Interviewer: The target is an acetyltransferase from Eubacteriales, with this sequence: MGFIIERLPRNYKEKALILLGEVFTDEQNIPVELHYINEDLKPIWWYAKIDSEIVGIVASWIEKEEWHWGRFAVNKRMRGLGIGKKLAMFSLNEVFNLGAEKISIEARDVTVGILEKFGGKVVGEPINFYKDSITPIVLKKDDFINSLSTNSNGLETNC

The starting minibinder is: HKRELSDEEVEELVRELVRRFSGADNNMGIFIILLRVLQKLTPDSQERVAERLREVDEHAYEEARIAIEYLASQ

The predicted pose of the binder on its target:
């Protein structure tokens, strides 16, 4: 019963894309051609894995000198267990450690709630997007750090 | 109220869209930008923007066609 969150190993990429298709195409009806990110953007992927099964994924990339975060998906059968929140926290922290000062996100409804708990701010009107809505959110480094723990007054504090 | 664009406004919008899309193949990102822009326009202006995109960026044109079809189905 091992739970791991880390950078997606190259040899797991195909399995990660299967999970992406299950959530975005099979559940959300988003056309498959919209899912991928051009490898020229050098996207960074993280996964959540329980034993041998990938149960969550997310990506981040730089486009036009802005950090983006998206392709956030959790296995339907594994929702409600806090996997998404843990994956989001880990990956967002990694992006800020890589030098981001802010992250721009087009967030599905369930993701909006998670991002707001981590200090994300809605910066525009939501629009309908297939079976859901997407909402533009900006997450600034200082707001994220302040959100992280019961010792929230200290930057980069552990508990 | 949806906007009807002048020919000059169509040209400026297309230049801005092409600038925003250059150098990247993030289909979902391009599609979302097009939805946010086109949803504010009359159907006639949407079509004129798409036709101008066709002349300068075939990939963006294809995404614009999908976005226009989606908006019309709403």
């Amino acid at each position: 019963m091992g739970f791991i969150i880390e950078r997606l190993p190259r040899n797991y990429k195909e399995k990660a894309l299967i999970l992406l298709g299950e959530v975005f195409t099979d559940e959300q009806n988003i056309p498959v051609e919209l899912h991928y990110i051009n490898e020229d953007l050098k996207p960074i992927w993280w996964y959540a894995k329980i034993d041998s099964e990938i149960v969550g994924i997310v990506a981040s990339w730089i486009e036009k000198e802005e950090w983006h975060w998206g392709r956030f998906a959790v296995n339907k059968r594994m929702r409600g267990l806090g996997i998404g929140k843990k994956l989001a926290m880990f990956s967002l922290n990694e992006v800020f450690n890589l030098g981001a000062e802010k992250i721009s996100i087009e967030a599905r409804d369930v993701t909006v709630g998670i991002l707001e708990k981590f200090g994300g701010k809605v910066v525009g009107e939501p629009i309908n997007f297939y079976k859901d809505s997407i909402t533009p959110i900006v997450l600034k480094k200082d707001d994220f750090i302040n959100s992280l723990s019961t010792n929230s007054n200290g930057l980069e504090t552990n508990c | 109220h949806k906007r009807e664009l002048s020919d000059e406004e169509v040209e400026e919008l297309v230049r801005e869209l092409v600038r925003r899309f250059s150098g990247a193949d993030n289909n979902m990102g391009i599609f979302i930008i097009l939805l946010r822009v086109l949803q504010k326009l009359t159907p006639d202006s949407q079509e004129r923007v798409a036709e101008r995109l066709r002349e300068v960026d075939e990939h963006a044109y294809e995404e614009a066609r999908i976005a226009i079809e989606y908006l019309a189905s709403q």

Every structure and binding effect discussed here is computed, not measured.

What does Arg36→Glu/Gln39→Val do in the binder's second helix?

Designer: Arg36 forms a salt bridge with target Glu106, hydrogen-bonds to the Glu125 backbone and rests against Ile127 and Pro136; Gln39 only grazes target Ile127. The candidate ranks lower, with no reliable pose. Glutamate probably repels Glu106, though the mutations are not separated.

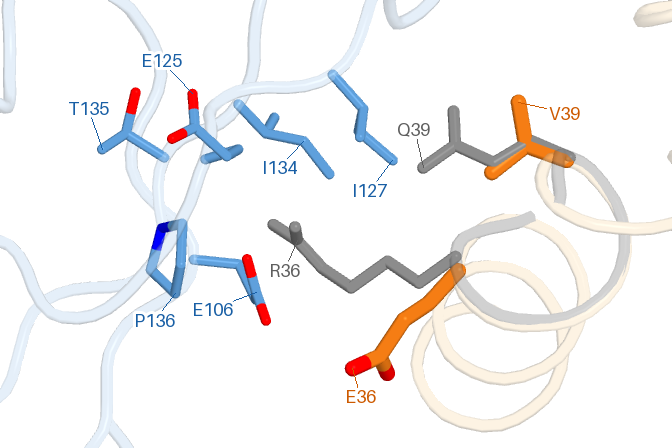
Arg36→Glu/Gln39→Val overlaid on the earlier pose, with old side chains gray, new ones orange, and target residues, including Glu106 and Ile127, blue. These views use one predicted model apiece and draw its polar contacts as dashes; the text counts only contacts that most of the models share.

Interviewer: What about Ser22→Val/Asn26→Ser, in the loop before that helix?

Designer: Ser22 skims target Lys64, while Asn26 hydrogen-bonds to target Glu63 and Arg71. The pair is computed to be unfavorable. Its placement is uncertain, but serine may be too short to reach those partners.

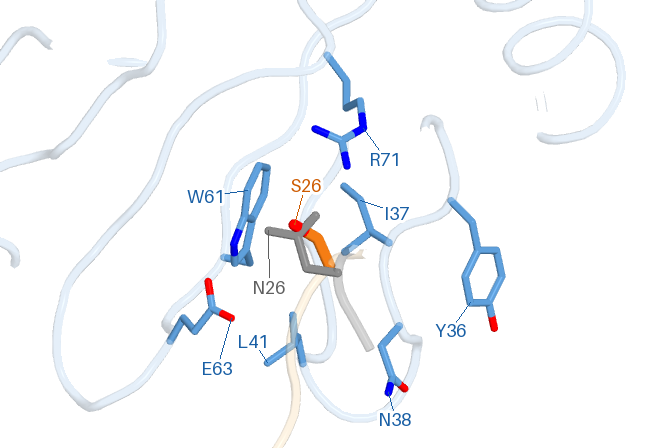
Asn26→Ser near target Trp61, Glu63 and Arg71.

Interviewer: And Met28→Val?

Designer: Met28, in helix 2, nestles among target Phe24, Leu34, Arg71 and Phe129. Valine underperforms in silico. No dependable pose emerges; a short, branched side chain probably cannot fill this largely hydrophobic pocket.

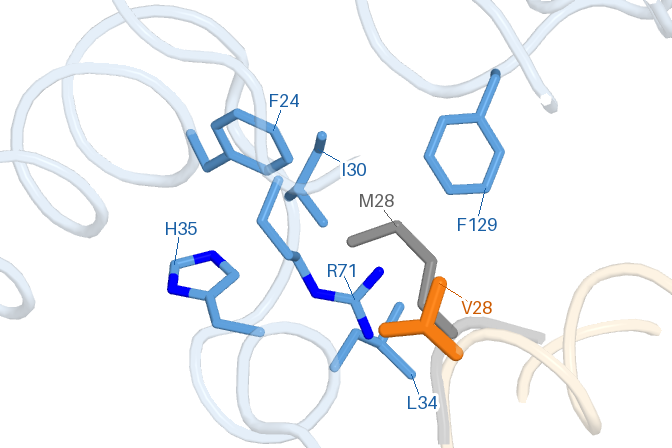
Met28→Val overlaid on the earlier pose, with target Phe24, Leu34 and Phe129.

Interviewer: How does Ala24→Met fare?

Designer: This loop alanine hardly reaches target Leu41 and Glu63. The candidate ranks higher and becomes the best design so far. Methionine lies against target Glu63 and Lys64, and binder Arg20 and Asp25 gain backbone hydrogen bonds, suggesting that the longer side chain helps seat the loop.

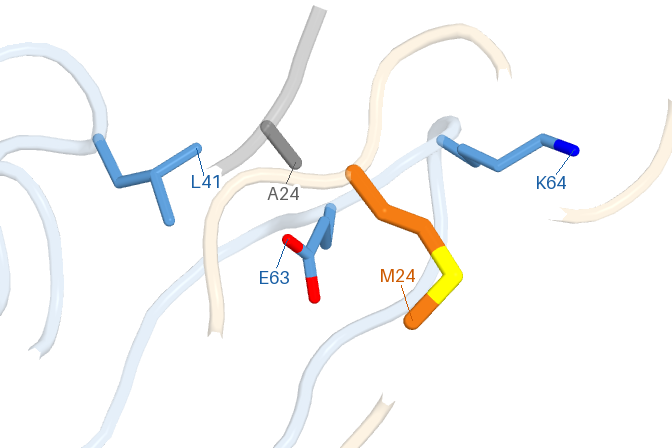
Ala24→Met beside target Leu41, Glu63 and Lys64.

Interviewer: What happens with Tyr70→Gln, in helix 4?

Designer: Tyr70 leans on target Tyr130 and hydrogen-bonds to its backbone. The mutation is predicted to be harmful. Glutamine keeps the contact without the bond, and binder Asn27 and Met28 lose backbone bonds to the target. The ring may help brace the binder's orientation.

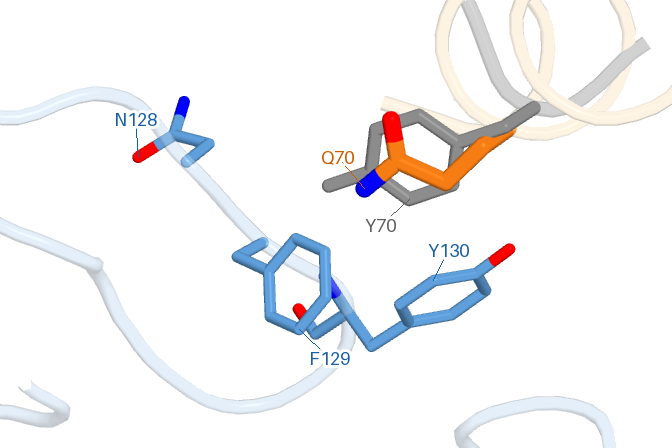
Tyr70→Gln with target Phe129 and Tyr130.

Interviewer: And Asp25→Gly/Asn26→Asp, in the loop?

Designer: Asp25 contacts target Asn38, Leu41 and Glu63; Asn26 touches target Trp61 and hydrogen-bonds to Glu63 and Arg71. The pair outperforms the best design so far in silico and joins Met24. Gly25 retains the backbone bonds, while Asp26 makes a salt bridge with Arg71. That attraction may outweigh having acidic Glu63 nearby, but glycine's flexibility could also contribute.

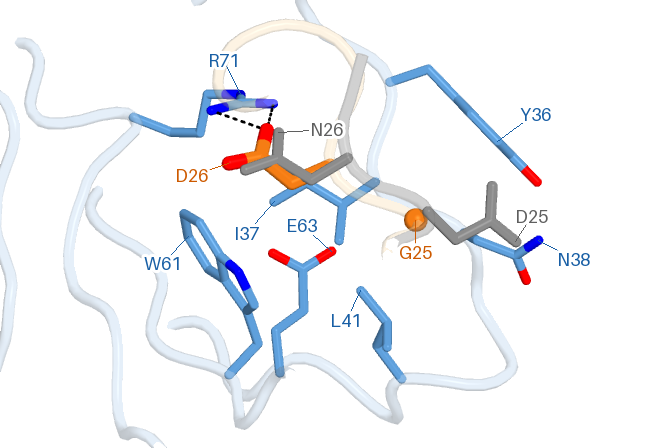
Asp25→Gly/Asn26→Asp among target Asn38, Glu63 and Arg71.

Interviewer: What does Asn27→Ser do?

Designer: Asn27, early in helix 2, contacts target Leu34 and Tyr36 and bonds to the Glu33 and Tyr36 backbones. Serine is predicted to be harmless, though it is not kept. Only the Glu33 bond disappears, so that bond seems dispensable.

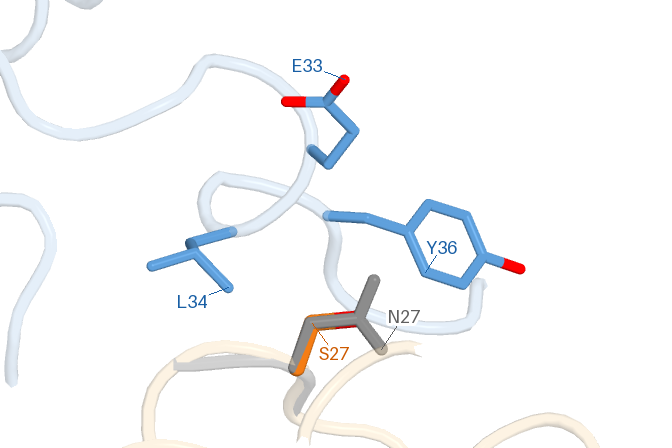
Asn27→Ser with target Glu33, Leu34 and Tyr36.

Interviewer: And Ile32→Trp, along the same helix?

Designer: Ile32 fits against target Glu106, Phe129 and Ile134. Tryptophan gives a far poorer predicted binder, which cannot be placed with confidence. The space is probably too tight for an indole ring.

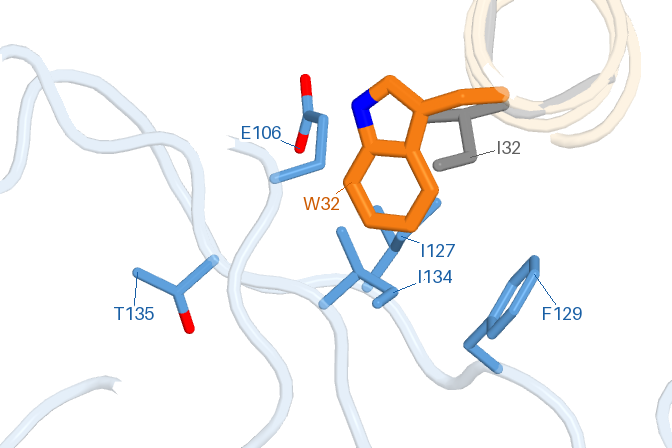
Ile32→Trp overlaid on the earlier pose, with target Glu106, Phe129 and Ile134.

Interviewer: How about Ser22→Asn/Glu63→Asp?

Designer: Ser22 now bonds through its backbone to target Lys64, and the binder's own Glu63, in helix 4, brushes target Leu34. The candidate ranks about level and is not carried forward. Both contacts persist, plausibly because neither depends much on the side chain.

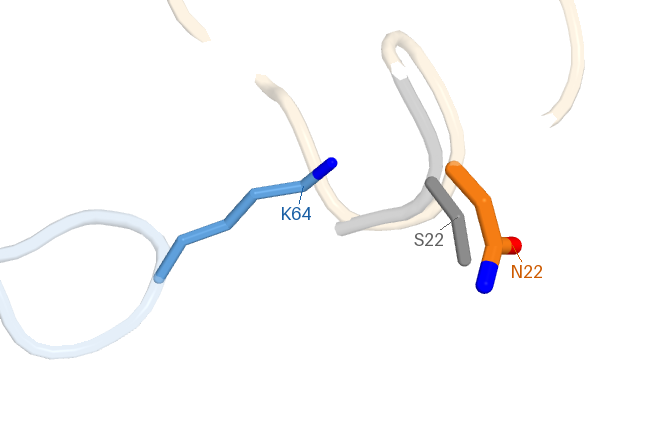
Ser22→Asn beside target Lys64.

Interviewer: What comes of Asp26→Gly/Tyr70→Phe?

Designer: Asp26 pairs with target Arg71, and Tyr70 bonds to the target's Tyr130 backbone. This is computed to be strongly unfavorable, leaving no trustworthy pose. Losing the carboxylate, the hydroxyl or both could be responsible.

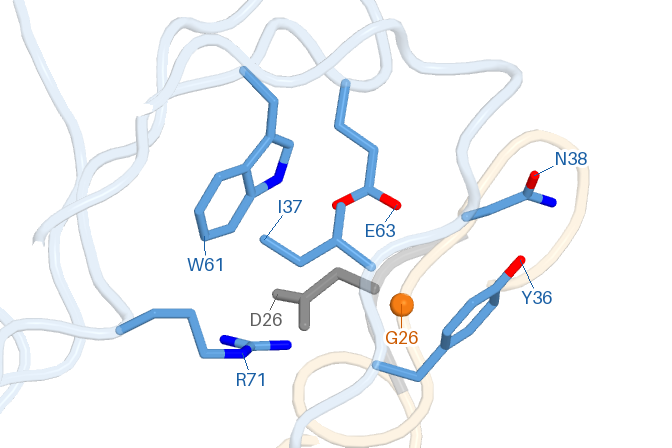
Asp26→Gly near target Trp61, Glu63 and Arg71.

Interviewer: And Leu35→Val/Arg36→Lys, in helix 2?

Designer: Leu35 covers target Ile127 and Phe129, while Arg36 holds target Glu106 and Glu125. The candidate ranks lower. Valine makes no consistent contact, lysine keeps only Ile127, and binder Ile32 loses Phe129. Both replacements may lack reach, even though the positive charge remains.

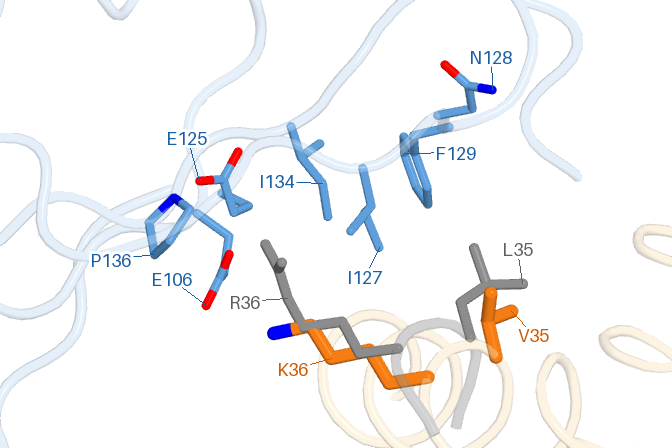
Leu35→Val/Arg36→Lys with target Glu106, Ile127 and Phe129.

Interviewer: What about Gly25→Asn?

Designer: This loop glycine bonds through its backbone to target Asn38 and Glu63. The mutation is computed to be neutral, so glycine stays. Asparagine settles against Asn38 and Leu41 but loses the Asn38 backbone bond, and binder Arg19 and Asn27 shed contacts. Gains and losses may cancel.

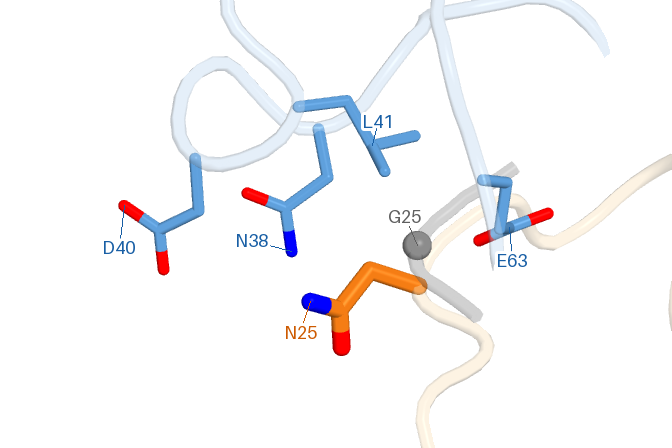
Gly25→Asn among target Asn38, Leu41 and Glu63.

Interviewer: How does Gly23→Asp/Arg36→Val compare?

Designer: Gly23, in the loop, grazes target Leu41 and Glu63; Arg36 supplies the bridge to target Glu106. The pair ranks far lower. Asp23 remains peripheral, while Val36 touches only target Ile127, which points toward arginine's lost interactions.

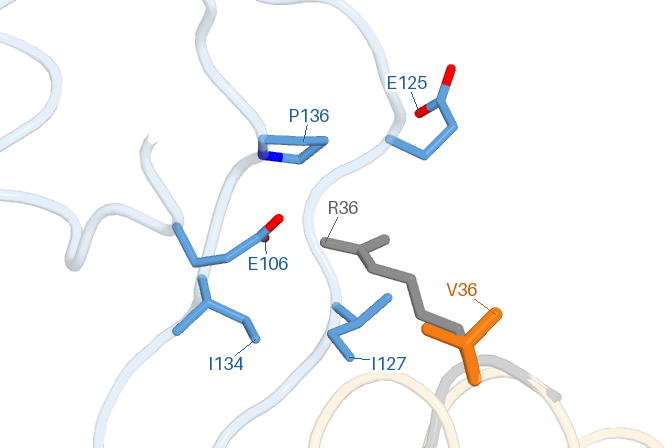
Arg36→Val with target Glu106, Glu125 and Ile127.

Interviewer: And Arg36→Val alone?

Designer: Arginine spans target Glu106, Glu125, Ile127 and Pro136. Replacing it is predicted to be very harmful, and no reliable pose results. This mutation thus suffices for a large drop, probably because valine offers neither the length nor the polar tip.

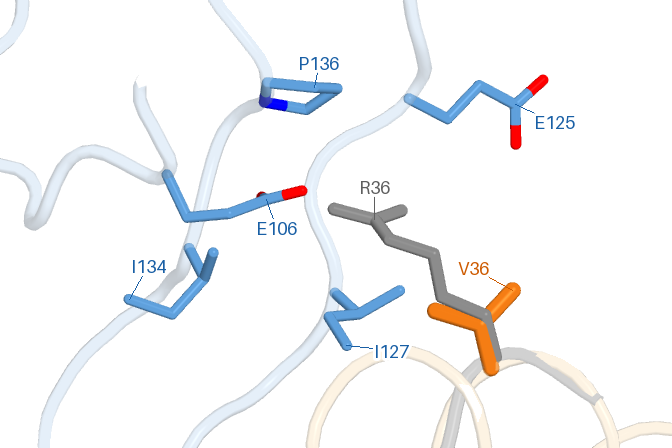
Arg36→Val overlaid on the earlier pose, with target Glu106, Glu125 and Pro136.

Interviewer: What does Ser22→Thr/Phe31→Leu do?

Designer: Ser22 has its backbone bond to target Lys64; Phe31, in helix 2, sits among target Leu34, Phe129 and Tyr130. The candidate underperforms badly in silico. Threonine keeps the bond, but leucine misses Tyr130, and binder Asn27 loses contacts. The missing ring is the likelier cause, although it is not isolated.

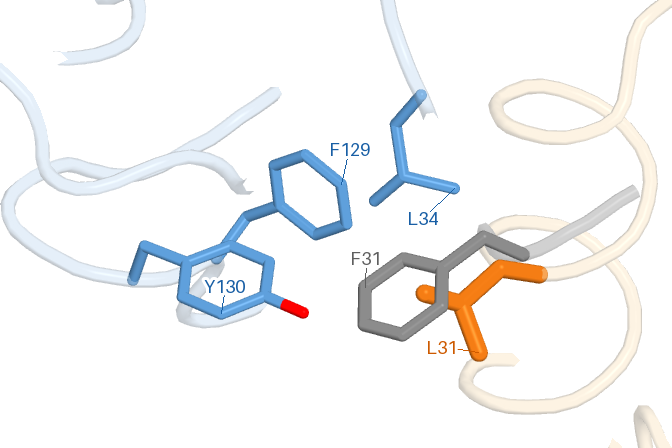
Phe31→Leu with target Leu34, Phe129 and Tyr130.

Interviewer: And Phe31→His/Gln39→Lys?

Designer: Phe31 occupies that same patch, and Gln39 scarcely meets target Ile127. The ranking is essentially unchanged, and neither mutation is kept. Histidine preserves the ring's contacts and hydrogen-bonds to target Tyr130, while lysine lies along Ile127. A flat ring may be what position 31 needs, though lysine could mask a cost.

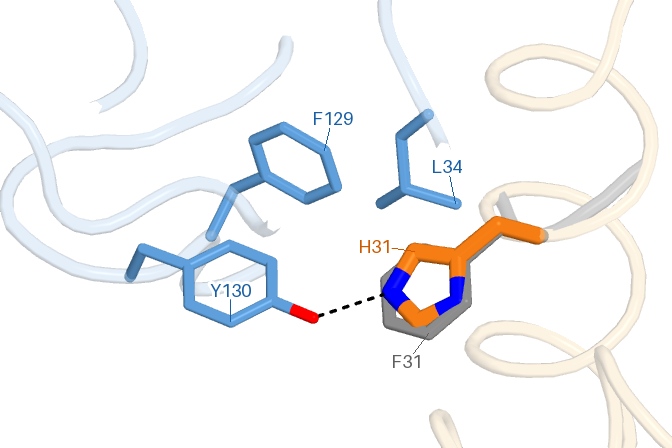
Phe31→His with target Leu34, Phe129 and Tyr130.

Interviewer: How about Asp26→Trp/Phe31→Ser?

Designer: Asp26 engages target Trp61, Glu63 and Arg71, and Phe31 meets target Leu34, Phe129 and Tyr130. This is a much poorer predicted binder, with no convincing pose. A lost salt bridge, a crowded loop and the missing ring at 31 could all contribute.

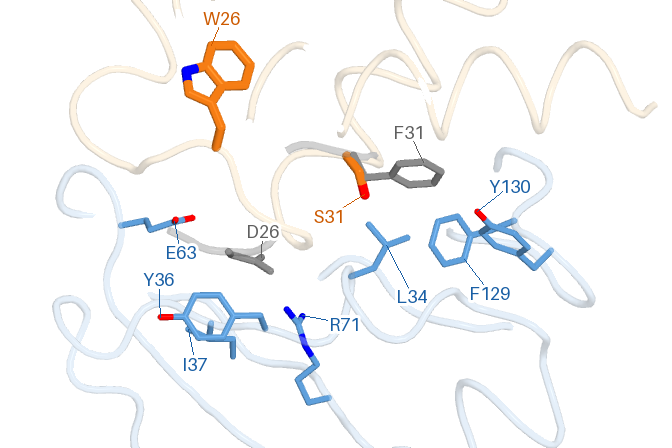
Asp26→Trp/Phe31→Ser overlaid on the earlier pose, with target Arg71, Phe129 and Tyr130.

Interviewer: What happens with Phe21→Leu?

Designer: Phe21, in helix 1, has no consistent contact with the target. Leucine is predicted to be helpful and enters the best design so far. It only brushes target Lys64, and binder Leu35 loses target Phe129, so the contacts do not explain the gain.

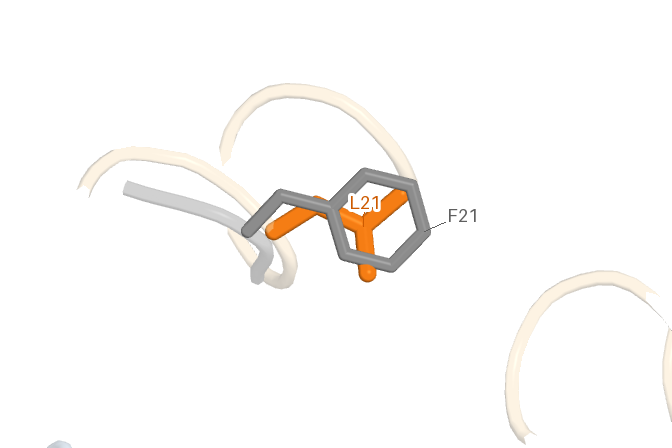
Phe21→Leu, with no target residue close enough to draw.

Interviewer: And Phe31→Tyr/Glu63→Ile?

Designer: Phe31 rests against target Leu34, Phe129 and Tyr130, while binder Glu63 skims Leu34. The pair ranks higher and is kept. Tyrosine retains the ring's contacts and adds a hydrogen bond to Tyr130; Ile63 stays marginal. Binder Met28 trades target His35 and Arg71 for Ile30, binder Leu35 regains Phe129, and binder Ile66 meets target Pro31. The new bond and rearranged packing may both help, but neither mutation can take sole credit.

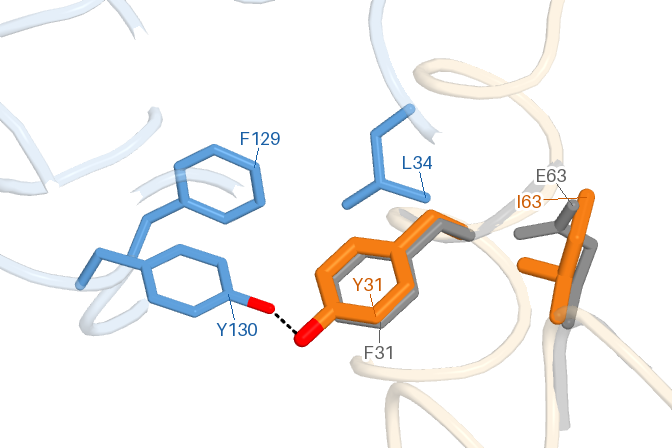
Phe31→Tyr/Glu63→Ile with target Leu34, Phe129 and Tyr130.

Interviewer: Which design is best overall?

Designer: That candidate, carrying Phe21→Leu/Ala24→Met/Asp25→Gly/Asn26→Asp/Phe31→Tyr/Glu63→Ile. It is a far better predicted binder than the start, with a confidently modelled interface. Its sequence is: HKRELSDEEVEELVRELVRRLSGMGDNMGIYIILLRVLQKLTPDSQERVAERLREVDEHAYEIARIAIEYLASQ

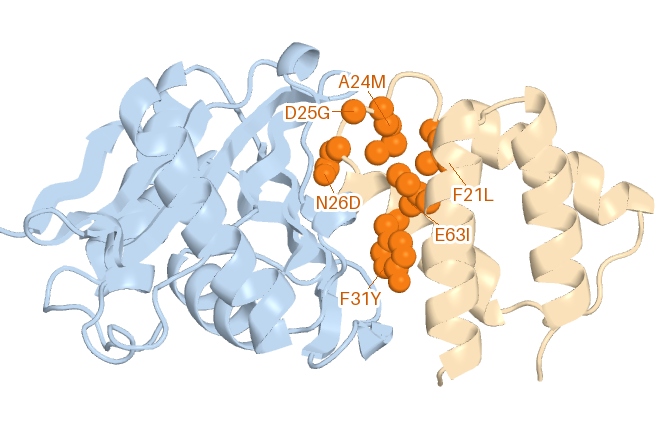
The whole final complex, with the target pale blue, the binder pale orange and side chains that differ from the start as orange spheres.

Interviewer: What does this target want from a binder?

Designer: The predictions favor a well-fitted hydrophobic face on helix 2: a long, flexible Met28, a compact Ile32, Leu35, and an aromatic ring at 31, all gathered around target Phe129. Beside them, they favor arginine at 36, reaching target Glu106 and the Glu125 backbone, and tyrosine at 70, bonding to the target's Tyr130 backbone.

In the loop, they favor methionine at 24 and the Gly25–Asp26 pair, with backbone bonds to target Asn38 and Glu63 and a carboxylate facing Arg71. Leucine is preferred at 21 for unclear reasons, and the binder tolerates asparagine at 25 or serine at 27.

They disfavor valine at 28 or 36, tryptophan's bulk at 32 and glutamine at 70. Paired mutations also argue against other replacements for Arg36, removing the ring at 31, or leaving position 26 unable to bond with target Arg71.